Reshaping a minibinder for a Cercospora AA1-like protein

The target is an AA1-like domain-containing protein from Cercospora, possibly just one domain of it: MHFSTLLAAGAASLVAAAPAPQGQPAPSTLLVGTFKVSQFNYTCEAGNANNCQWSFNLGIWGEGENHPAAPGPYFCEGSSANSFFKACNRINDTQTLLAYIPPSNMLQFQYDVDVESDMTTYAYFAQALVRPNDAAQPQNFQVPETAVKQYAMSDSC

The starting design is a 78-residue minibinder: QKFTKEDFEIVKRVAREFLNANGFSDVKVRKNEIGQLKVSAKDEDGEFWVFFVEYKDRELKDIIRDIINEIIELVKRR

Computed backbone of the complex, before any changes:
Amino acid sequence: MHFSTLLAAGAASLVAAAPAPQGQPAPSTLLVGTFKVSQFNYTCEAGNANNCQWSFNLGIWGEGENHPAAPGPYFCEGSSANSFFKACNRINDTQTLLAYIPPSNMLQFQYDVDVESDMTTYAYFAQALVRPNDAAQPQNFQVPETAVKQYAMSDSC
Amino acid sequence: QKFTKEDFEIVKRVAREFLNANGFSDVKVRKNEIGQLKVSAKDEDGEFWVFFVEYKDRELKDIIRDIINEIIELVKRR
């Protein structure tokens, strides 16, 4: 029964503080970032959630240890064919912004920071519920980070 | 569906060979504990490019298909 291991960050939707987060670190002291969205566009063919397209400009604000700001804007786009994080327009060799909108309409953000002095990648996450085909959906909004994960920078080819 | 060490070697070889054949160099493939493959390379002008592919709980054929599709998109955009 392994529902939504990936939901953990979002399910603890208590801004990392609702009832559930016991074995997980309290991320608020490390989560200095806010994703800033502008020109948000999300449309689906009527009655067909498998034919959607989305685009927006993205920046990540907030400066902290292992968390440089990247105010952008960086263009992000995708479609229903993108069931996983898609990289936005490039920043540089060590900082990457990613996003996607799954069928649940819970827009997912990831900000990856490679810190070579630590041989560690820091990944920062956020989520926001969005609505396709809806004139009331804000085109500009902000989403605070909700989770951070650390990974060793493993060797590759 | 387990992503074995052998699967990862196959993925690295596919990514390297496809990207090299299209003029990219310095190909790196990394994986992390939350199920992401990060693939990066430099184009002929030295510009850095990156994409991510999900690997956990997926068949190798689907992982490779996604890698190839990402490379095709990258080749078109550069």
């Amino acid at each position: 029964m392994h529902f939504s291991t990936l939901l953990a960050a979002g399910a603890a939707s208590l801004v990392a503080a609702a009832p559930a987060p016991q074995g997980q670190p309290a991320p608020s002291t490390l989560l200095v970032g806010t994703f800033k969205v502008s020109q948000f566009n999300y449309t689906c063919e009527a009655g067909n959630a498998n034919n959607c397209q989305w685009s927006f400009n993205l920046g990540i604000w907030g400066e902290g240890e292992n968390h440089p700001a990247a105010p952008g804007p960086y263009f992000c786009e995708g479609s229903s064919a993108n069931s996983f994080f898609k990289a936005c327009n490039r920043i540089n060799d060590t900082q990457t912004l990613l996003a996607y909108i799954p069928p649940s309409n819970m827009l997912q953000f990831q900000y990856d920071v490679d810190v070579e002095s630590d041989m560690t990648t820091y990944a920062y996450f956020a989520q926001a519920l969005v609505r396709p085909n809806d004139a009331a959906q804000p085109q500009n909004f902000q989403v605070p980070e909700t989770a951070v994960k650390q990974y060793a920078m493993s060797d590759s080819c | 569906q387990k992503f074995t060490k052998e699967d990862f070697e196959i993925v690295k070889r596919v990514a390297r060979e496809f990207l090299n054949a299209n003029g990219f160099s310095d190909v790196k493939v990394r994986k992390n504990e939350i199920g992401q493959l990060k693939v990066s390379a430099k184009d002929e002008d030295g510009e850095f490019w990156v994409f991510f592919v999900e690997y956990k709980d997926r068949e190798l054929k689907d992982i490779i298909r996604d890698i190839i599709n990402e490379i095709i998109e990258l080749v078109k955009r550069r």

The site spans several target strands and their neighbouring loops. It offers nonpolar surface at F84, L98, F125 and Y151, acids at D93, D112 and D114, and bases at K86 and R90. The binder meets it mainly with three strands, making backbone hydrogen bonds from its V29 to target S156 and from its F48 to target R90.

All structures and outcomes here are computed, with binding judged by how a prediction model scores the interface rather than by experiment. Each variant is built on the best design so far and compared with it.

Q: What does K31->H/I34->L/E54->Q do? In the binder, K31 has no steady partner, loop residue I34 rests on target F125 and Y151, and E54 lies against target F84.

A: It scores below the start. H31 hydrogen-bonds to target S154 and S156, L34 keeps only Y151, and Q54 stays on F84. The binder shifts, gaining contacts with the target's tail but losing the salt bridge from its R30 to target D114, probably a poor trade.

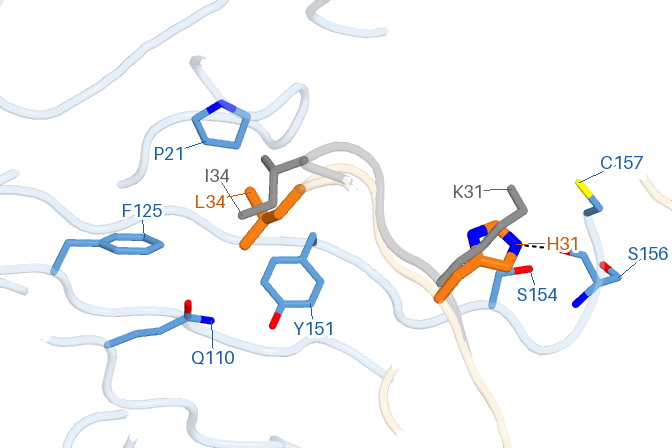
K31->H and I34->L with target F125, Y151, S154 and S156, showing old side chains in gray, new ones in orange and target residues in blue. Only one of the repeated predictions is pictured each time, with dashes for its possible hydrogen bonds; some don't hold up in repeat predictions, and the text doesn't count them.

Q: What about just K31->H/E54->Q, changing the free lysine on the first strand and the glutamate beside target F84?

A: This too is inferior by the score. H31 only grazes target A152 and S154, while Q54 still meets F84. The pair is costly without L34, though the contacts do not show why.

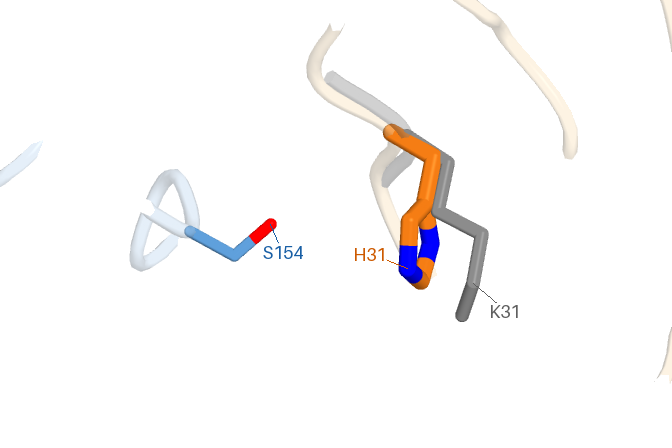
K31->H beside target S154.

Q: How does Q1->N/I34->L fare? The binder's Q1 makes no lasting contact, and I34 sits on target F125 and Y151.

A: It scores about level with the start, which stays in place. N1 is also free, L34 reaches both rings, and binder E70 gains a salt bridge to target K86. Leucine, similar in size and greasiness, seems a fair stand-in for isoleucine.

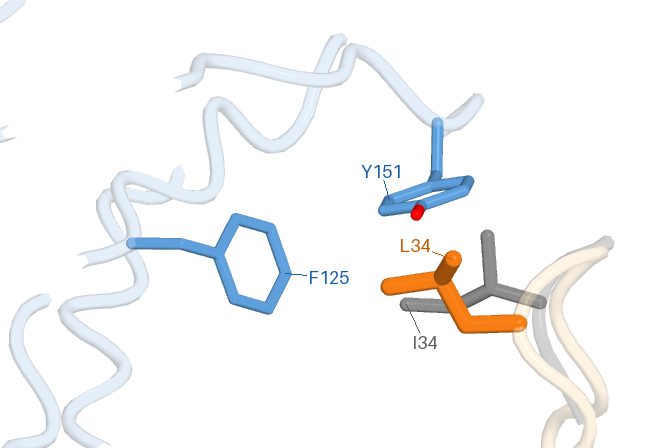
I34->L with target F125 and Y151.

Q: What happens with K31->V/E47->R? Binder K31 is unengaged, while E47, on the third strand, forms a salt bridge with target R90.

A: The score hardly moves, and neither substitution is kept. R47 lies against R90 despite their like charges, V31 brushes the target's tail, and binder F3 and F8 pick up target C157 and D155. Either the bridge matters little or the new contacts offset its loss.

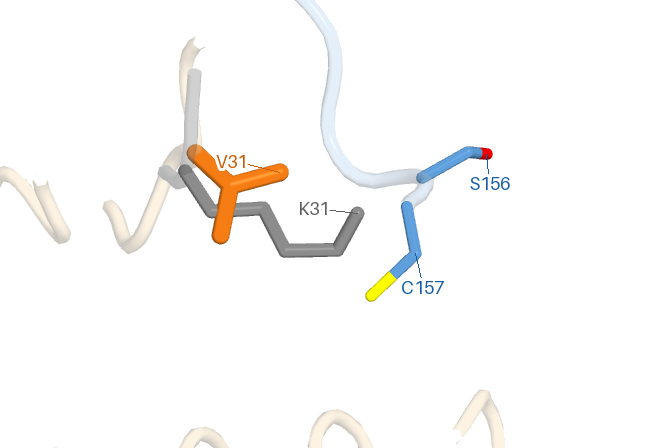
K31->V with target S156 and C157.

Q: And K28->T/I34->W? Binder K28 just reaches target S156, and I34 leans on target F125 and Y151.

A: This variant scores far below the start, and the model cannot place it reliably. Tryptophan may be too bulky for a spot that accepts leucine, although T28 could share the blame.

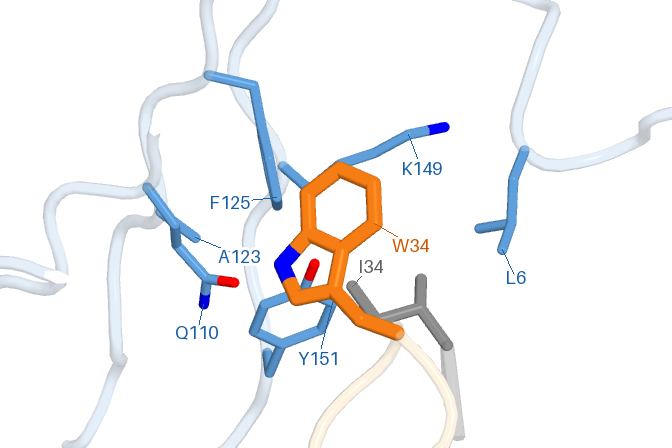
I34->W, laid onto the earlier design's pose, with target F125, K149 and Y151.

Q: What comes of R30->D/F48->Y? Binder R30 pairs with target D114, and F48 contacts target D93 while its backbone bonds to R90.

A: By the score it is inferior to the start. Y48 preserves both contacts, but D30 rests on target S154 with no bridge to D114, and binder K28 settles against target S156. Replacing a positive charge with a negative one near D114 is the likelier cost.

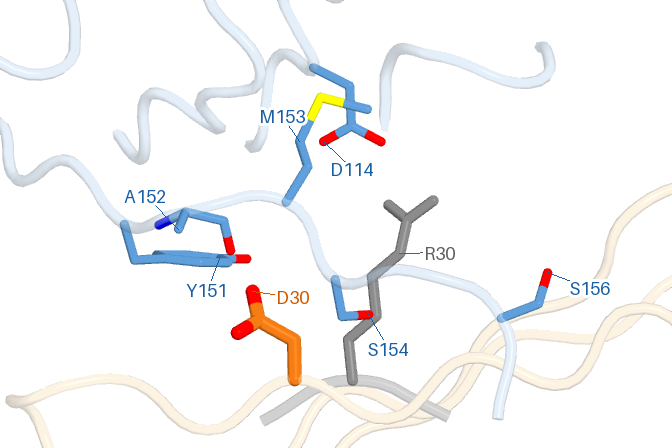
R30->D with target D114, Y151 and S154.

Q: Where does E33->F/F48->E/V50->H land? Binder E33 touches target Y151, F48 meets target R90 and D93, and V50 skims target A87 and T96.

A: It scores far below the start, with no dependable predicted pose. E48 would put an acid next to target D93, a plausible source of repulsion, but the three effects cannot be separated.

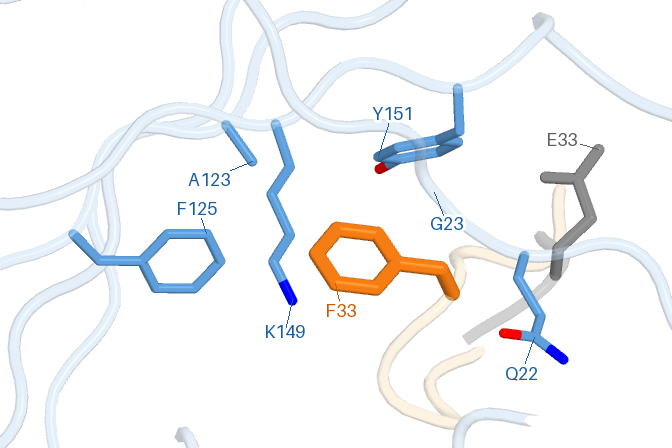
E33->F with target F125, K149 and Y151.

Q: What is the effect of I34->L/F52->Y/I71->V? Binder I34 contacts target F125 and Y151, F52 on the third strand lies over target L98 and D112, and I71 on the second helix has no steady partner.

A: It scores above the start and becomes the best design so far, carrying all three substitutions forward. Y52 keeps the old packing, adds target T96 and hydrogen-bonds to D112. L34 touches Y151, V71 stays unengaged, and binder E70 bridges to target K86. Since L34 and that bridge appeared earlier without a gain, the likeliest contributor is tyrosine, whose hydroxyl gives the nearby acid a partner that phenylalanine cannot. No variant isolates it, however.

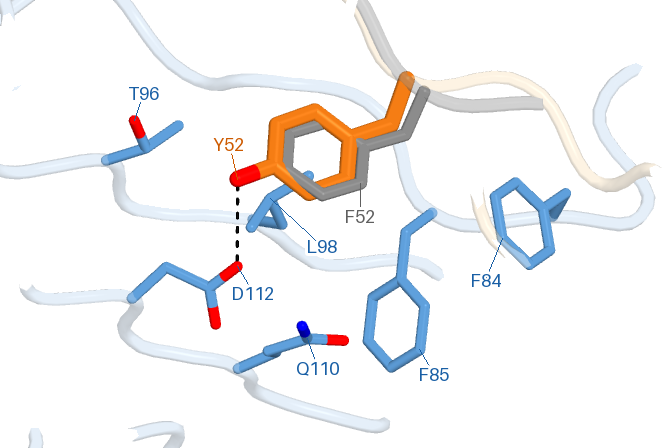
F52->Y with target T96, L98 and D112.

Q: What does F3->I/K42->Y bring? Neither binder residue, F3 in a loop or K42 on the second strand, holds a steady target contact.

A: The score is essentially unchanged, so the pair is set aside. Y42 forms a hydrogen bond to target D93, while I3 remains free. An extra bond does not guarantee a higher score.

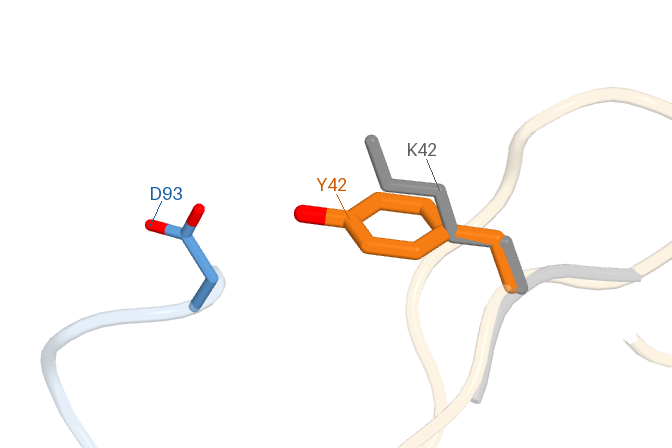
K42->Y beside target D93.

Q: And K42->Y/N69->D? Like K42, binder N69 on the second helix has no regular partner on the target.

A: This variant is superior by the score, and both substitutions join the best design so far. Y42 again bonds to target D93, and D69 makes no steady contact, so direct contacts do not explain the difference from the previous variant. Extra negative charge on this helix may suit target K86, or F3->I may have masked a benefit of Y42.

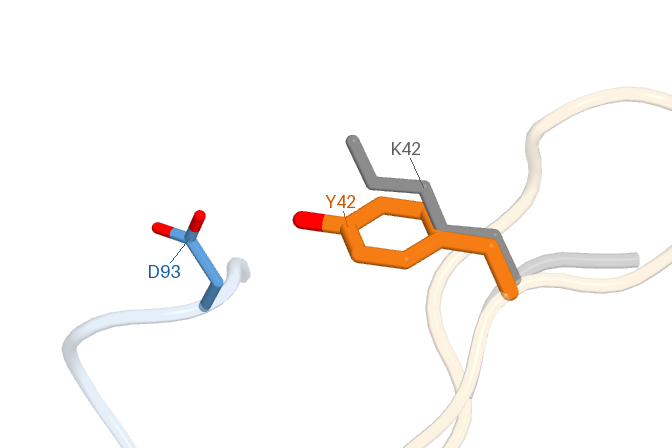
K42->Y and target D93.

Q: How does N32->I/K38->N turn out? Binder N32 lies against target Y151 and hydrogen-bonds to it, while K38 on the second strand forms a salt bridge with target D114.

A: It scores far below the best design so far, and its placement is uncertain. Isoleucine's side chain cannot hydrogen-bond and asparagine has no charge, so two polar anchors are probably lost together.

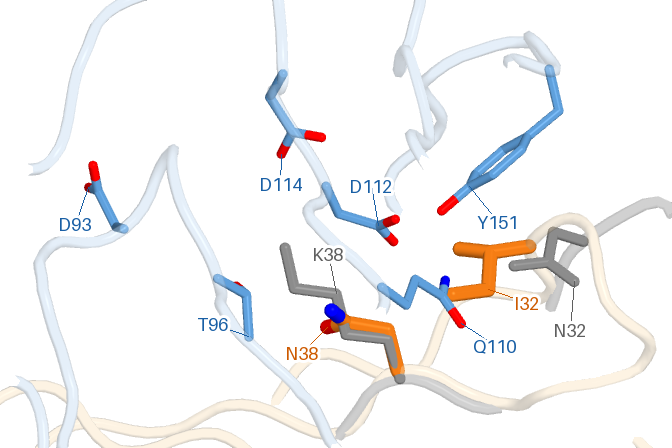
N32->I and K38->N, laid onto the earlier design's pose, with target D112, D114 and Y151.

Q: What follows from R30->Q/Q36->E/K38->Q? Binder R30 and K38 both pair with target D114, and Q36 rests on target F84 while bonding to Q110.

A: The result is far inferior by the score. The binder adopts another pose, with Q30 bonding to target T121, E36 to target K149 and Y151, and Q38 to target Q110. Removing both positive partners of D114 may release the original alignment, and the replacement contacts apparently fail to compensate.

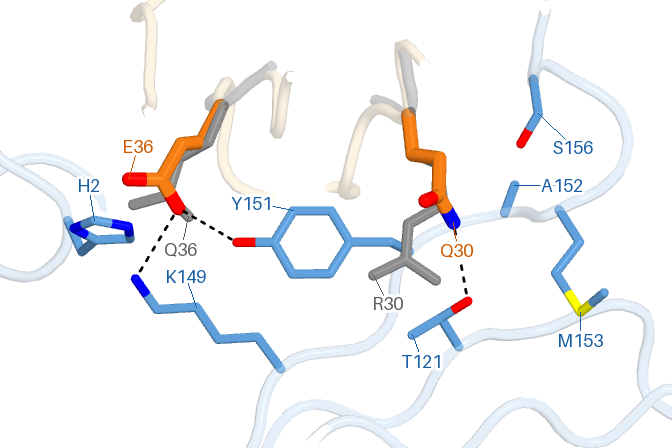
R30->Q and Q36->E, with the old binder laid onto the new pose, near target T121, K149 and Y151.

Q: How does K12->H/E47->Y/Y52->G compare? Binder K12 on the first helix touches target S156, E47 pairs with target R90, and Y52 covers target T96, L98 and D112, hydrogen-bonding to the last.

A: Its score lies far below that of the best design so far, and no trustworthy pose emerges. Glycine removes both ring and hydroxyl and tends to destabilize strands, making it the leading suspect, though the other two substitutions may contribute.

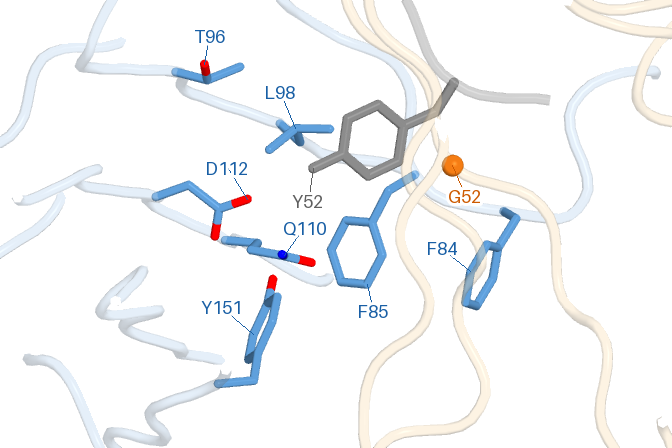
Y52->G with target T96, L98 and D112.

Q: What about K38->N/W49->D/E54->W? Binder K38 bridges to target D114, W49 lies against target R90, and E54 against target F84.

A: It scores far below the best design so far. The pose shifts and N38 has no steady partner, although D49 forms a salt bridge with R90 and W54 stays on F84. Losing the lysine is again a suspect, and a new ion pair elsewhere does not rescue the variant.

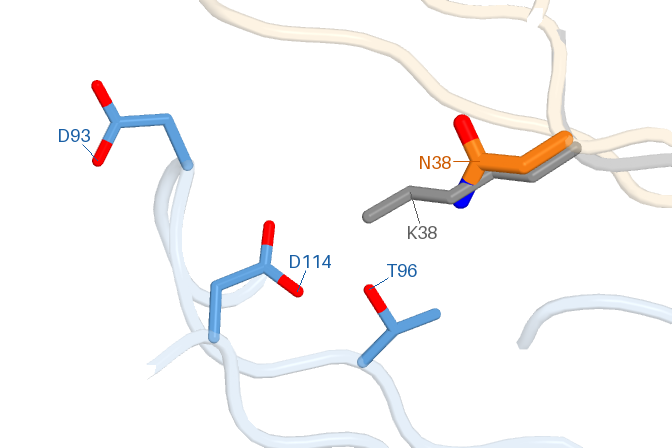
K38->N with target D93, T96 and D114.

Q: What does R30->V/K38->L/E54->I give? Binder R30 and K38 share target D114, R30 also touches target S154, and E54 sits beside target F84.

A: By the score this variant is far inferior, and the model is unsure where it sits. Valine and leucine offer an aspartate neither charge nor side-chain hydrogen bonds, which probably leaves D114 without a partner. The effect of I54 cannot be separated out.

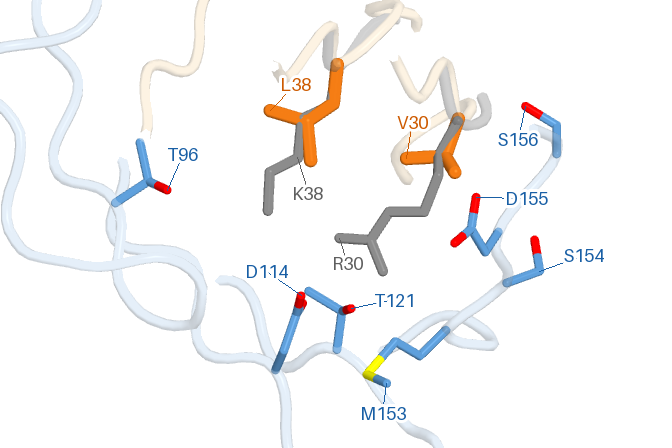
K38->L and R30->V, laid onto the earlier design's pose, with target D114, T121 and S154.

Q: And N32->Y/W49->E/V53->M? Binder N32 bonds to and rests on target Y151, W49 leans on target R90, and V53 only grazes target F84.

A: The variant scores far below the best design so far, with no reliable placement. Tyrosine may crowd the spot where the smaller asparagine meets Y151. Losing W49 may also matter, since both variants with an acid there score poorly despite the nearby R90.

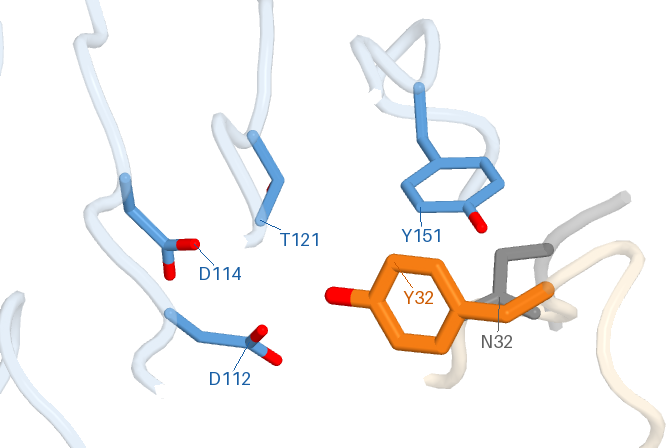
N32->Y with target D112, D114, T121 and Y151.

The best design overall carries I34->L/K42->Y/F52->Y/N69->D/I71->V. It scores far above the start, and its interface is predicted with confidence. Its sequence is: QKFTKEDFEIVKRVAREFLNANGFSDVKVRKNELGQLKVSAYDEDGEFWVFYVEYKDRELKDIIRDIIDEVIELVKRR

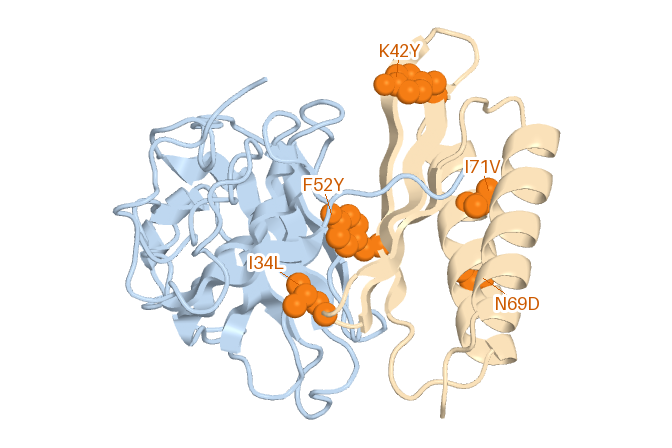
The whole final complex, with the target in pale blue, the binder in pale orange and the side chains that differ from the start as orange spheres.

Against this target, the predictions favor positive side chains at binder positions 30 and 38, both reaching target D114. Every variant that gives up either one scores lower, though always alongside other substitutions. They also favor tyrosine at 52, with its ring over target T96 and L98 and its hydroxyl bonded to D112. Around target Y151, a small hydrogen-bonding residue at 32 and a medium aliphatic one at 34 appear to fit.

In the modelled complex, binder Q36 bonds to target Q110, the backbones of binder V29 and F48 hold target S156 and R90, and binder W49 rests on R90. Binder Y42 near target D93 and an acidic second helix near target K86 may add support. The predictions argue against glycine at 52, bulky rings at 32 or 34, and acids in place of the aromatics at 48 and 49, although none of these is tested alone. Above all, they argue against trading the bridges to D114 for new contacts elsewhere.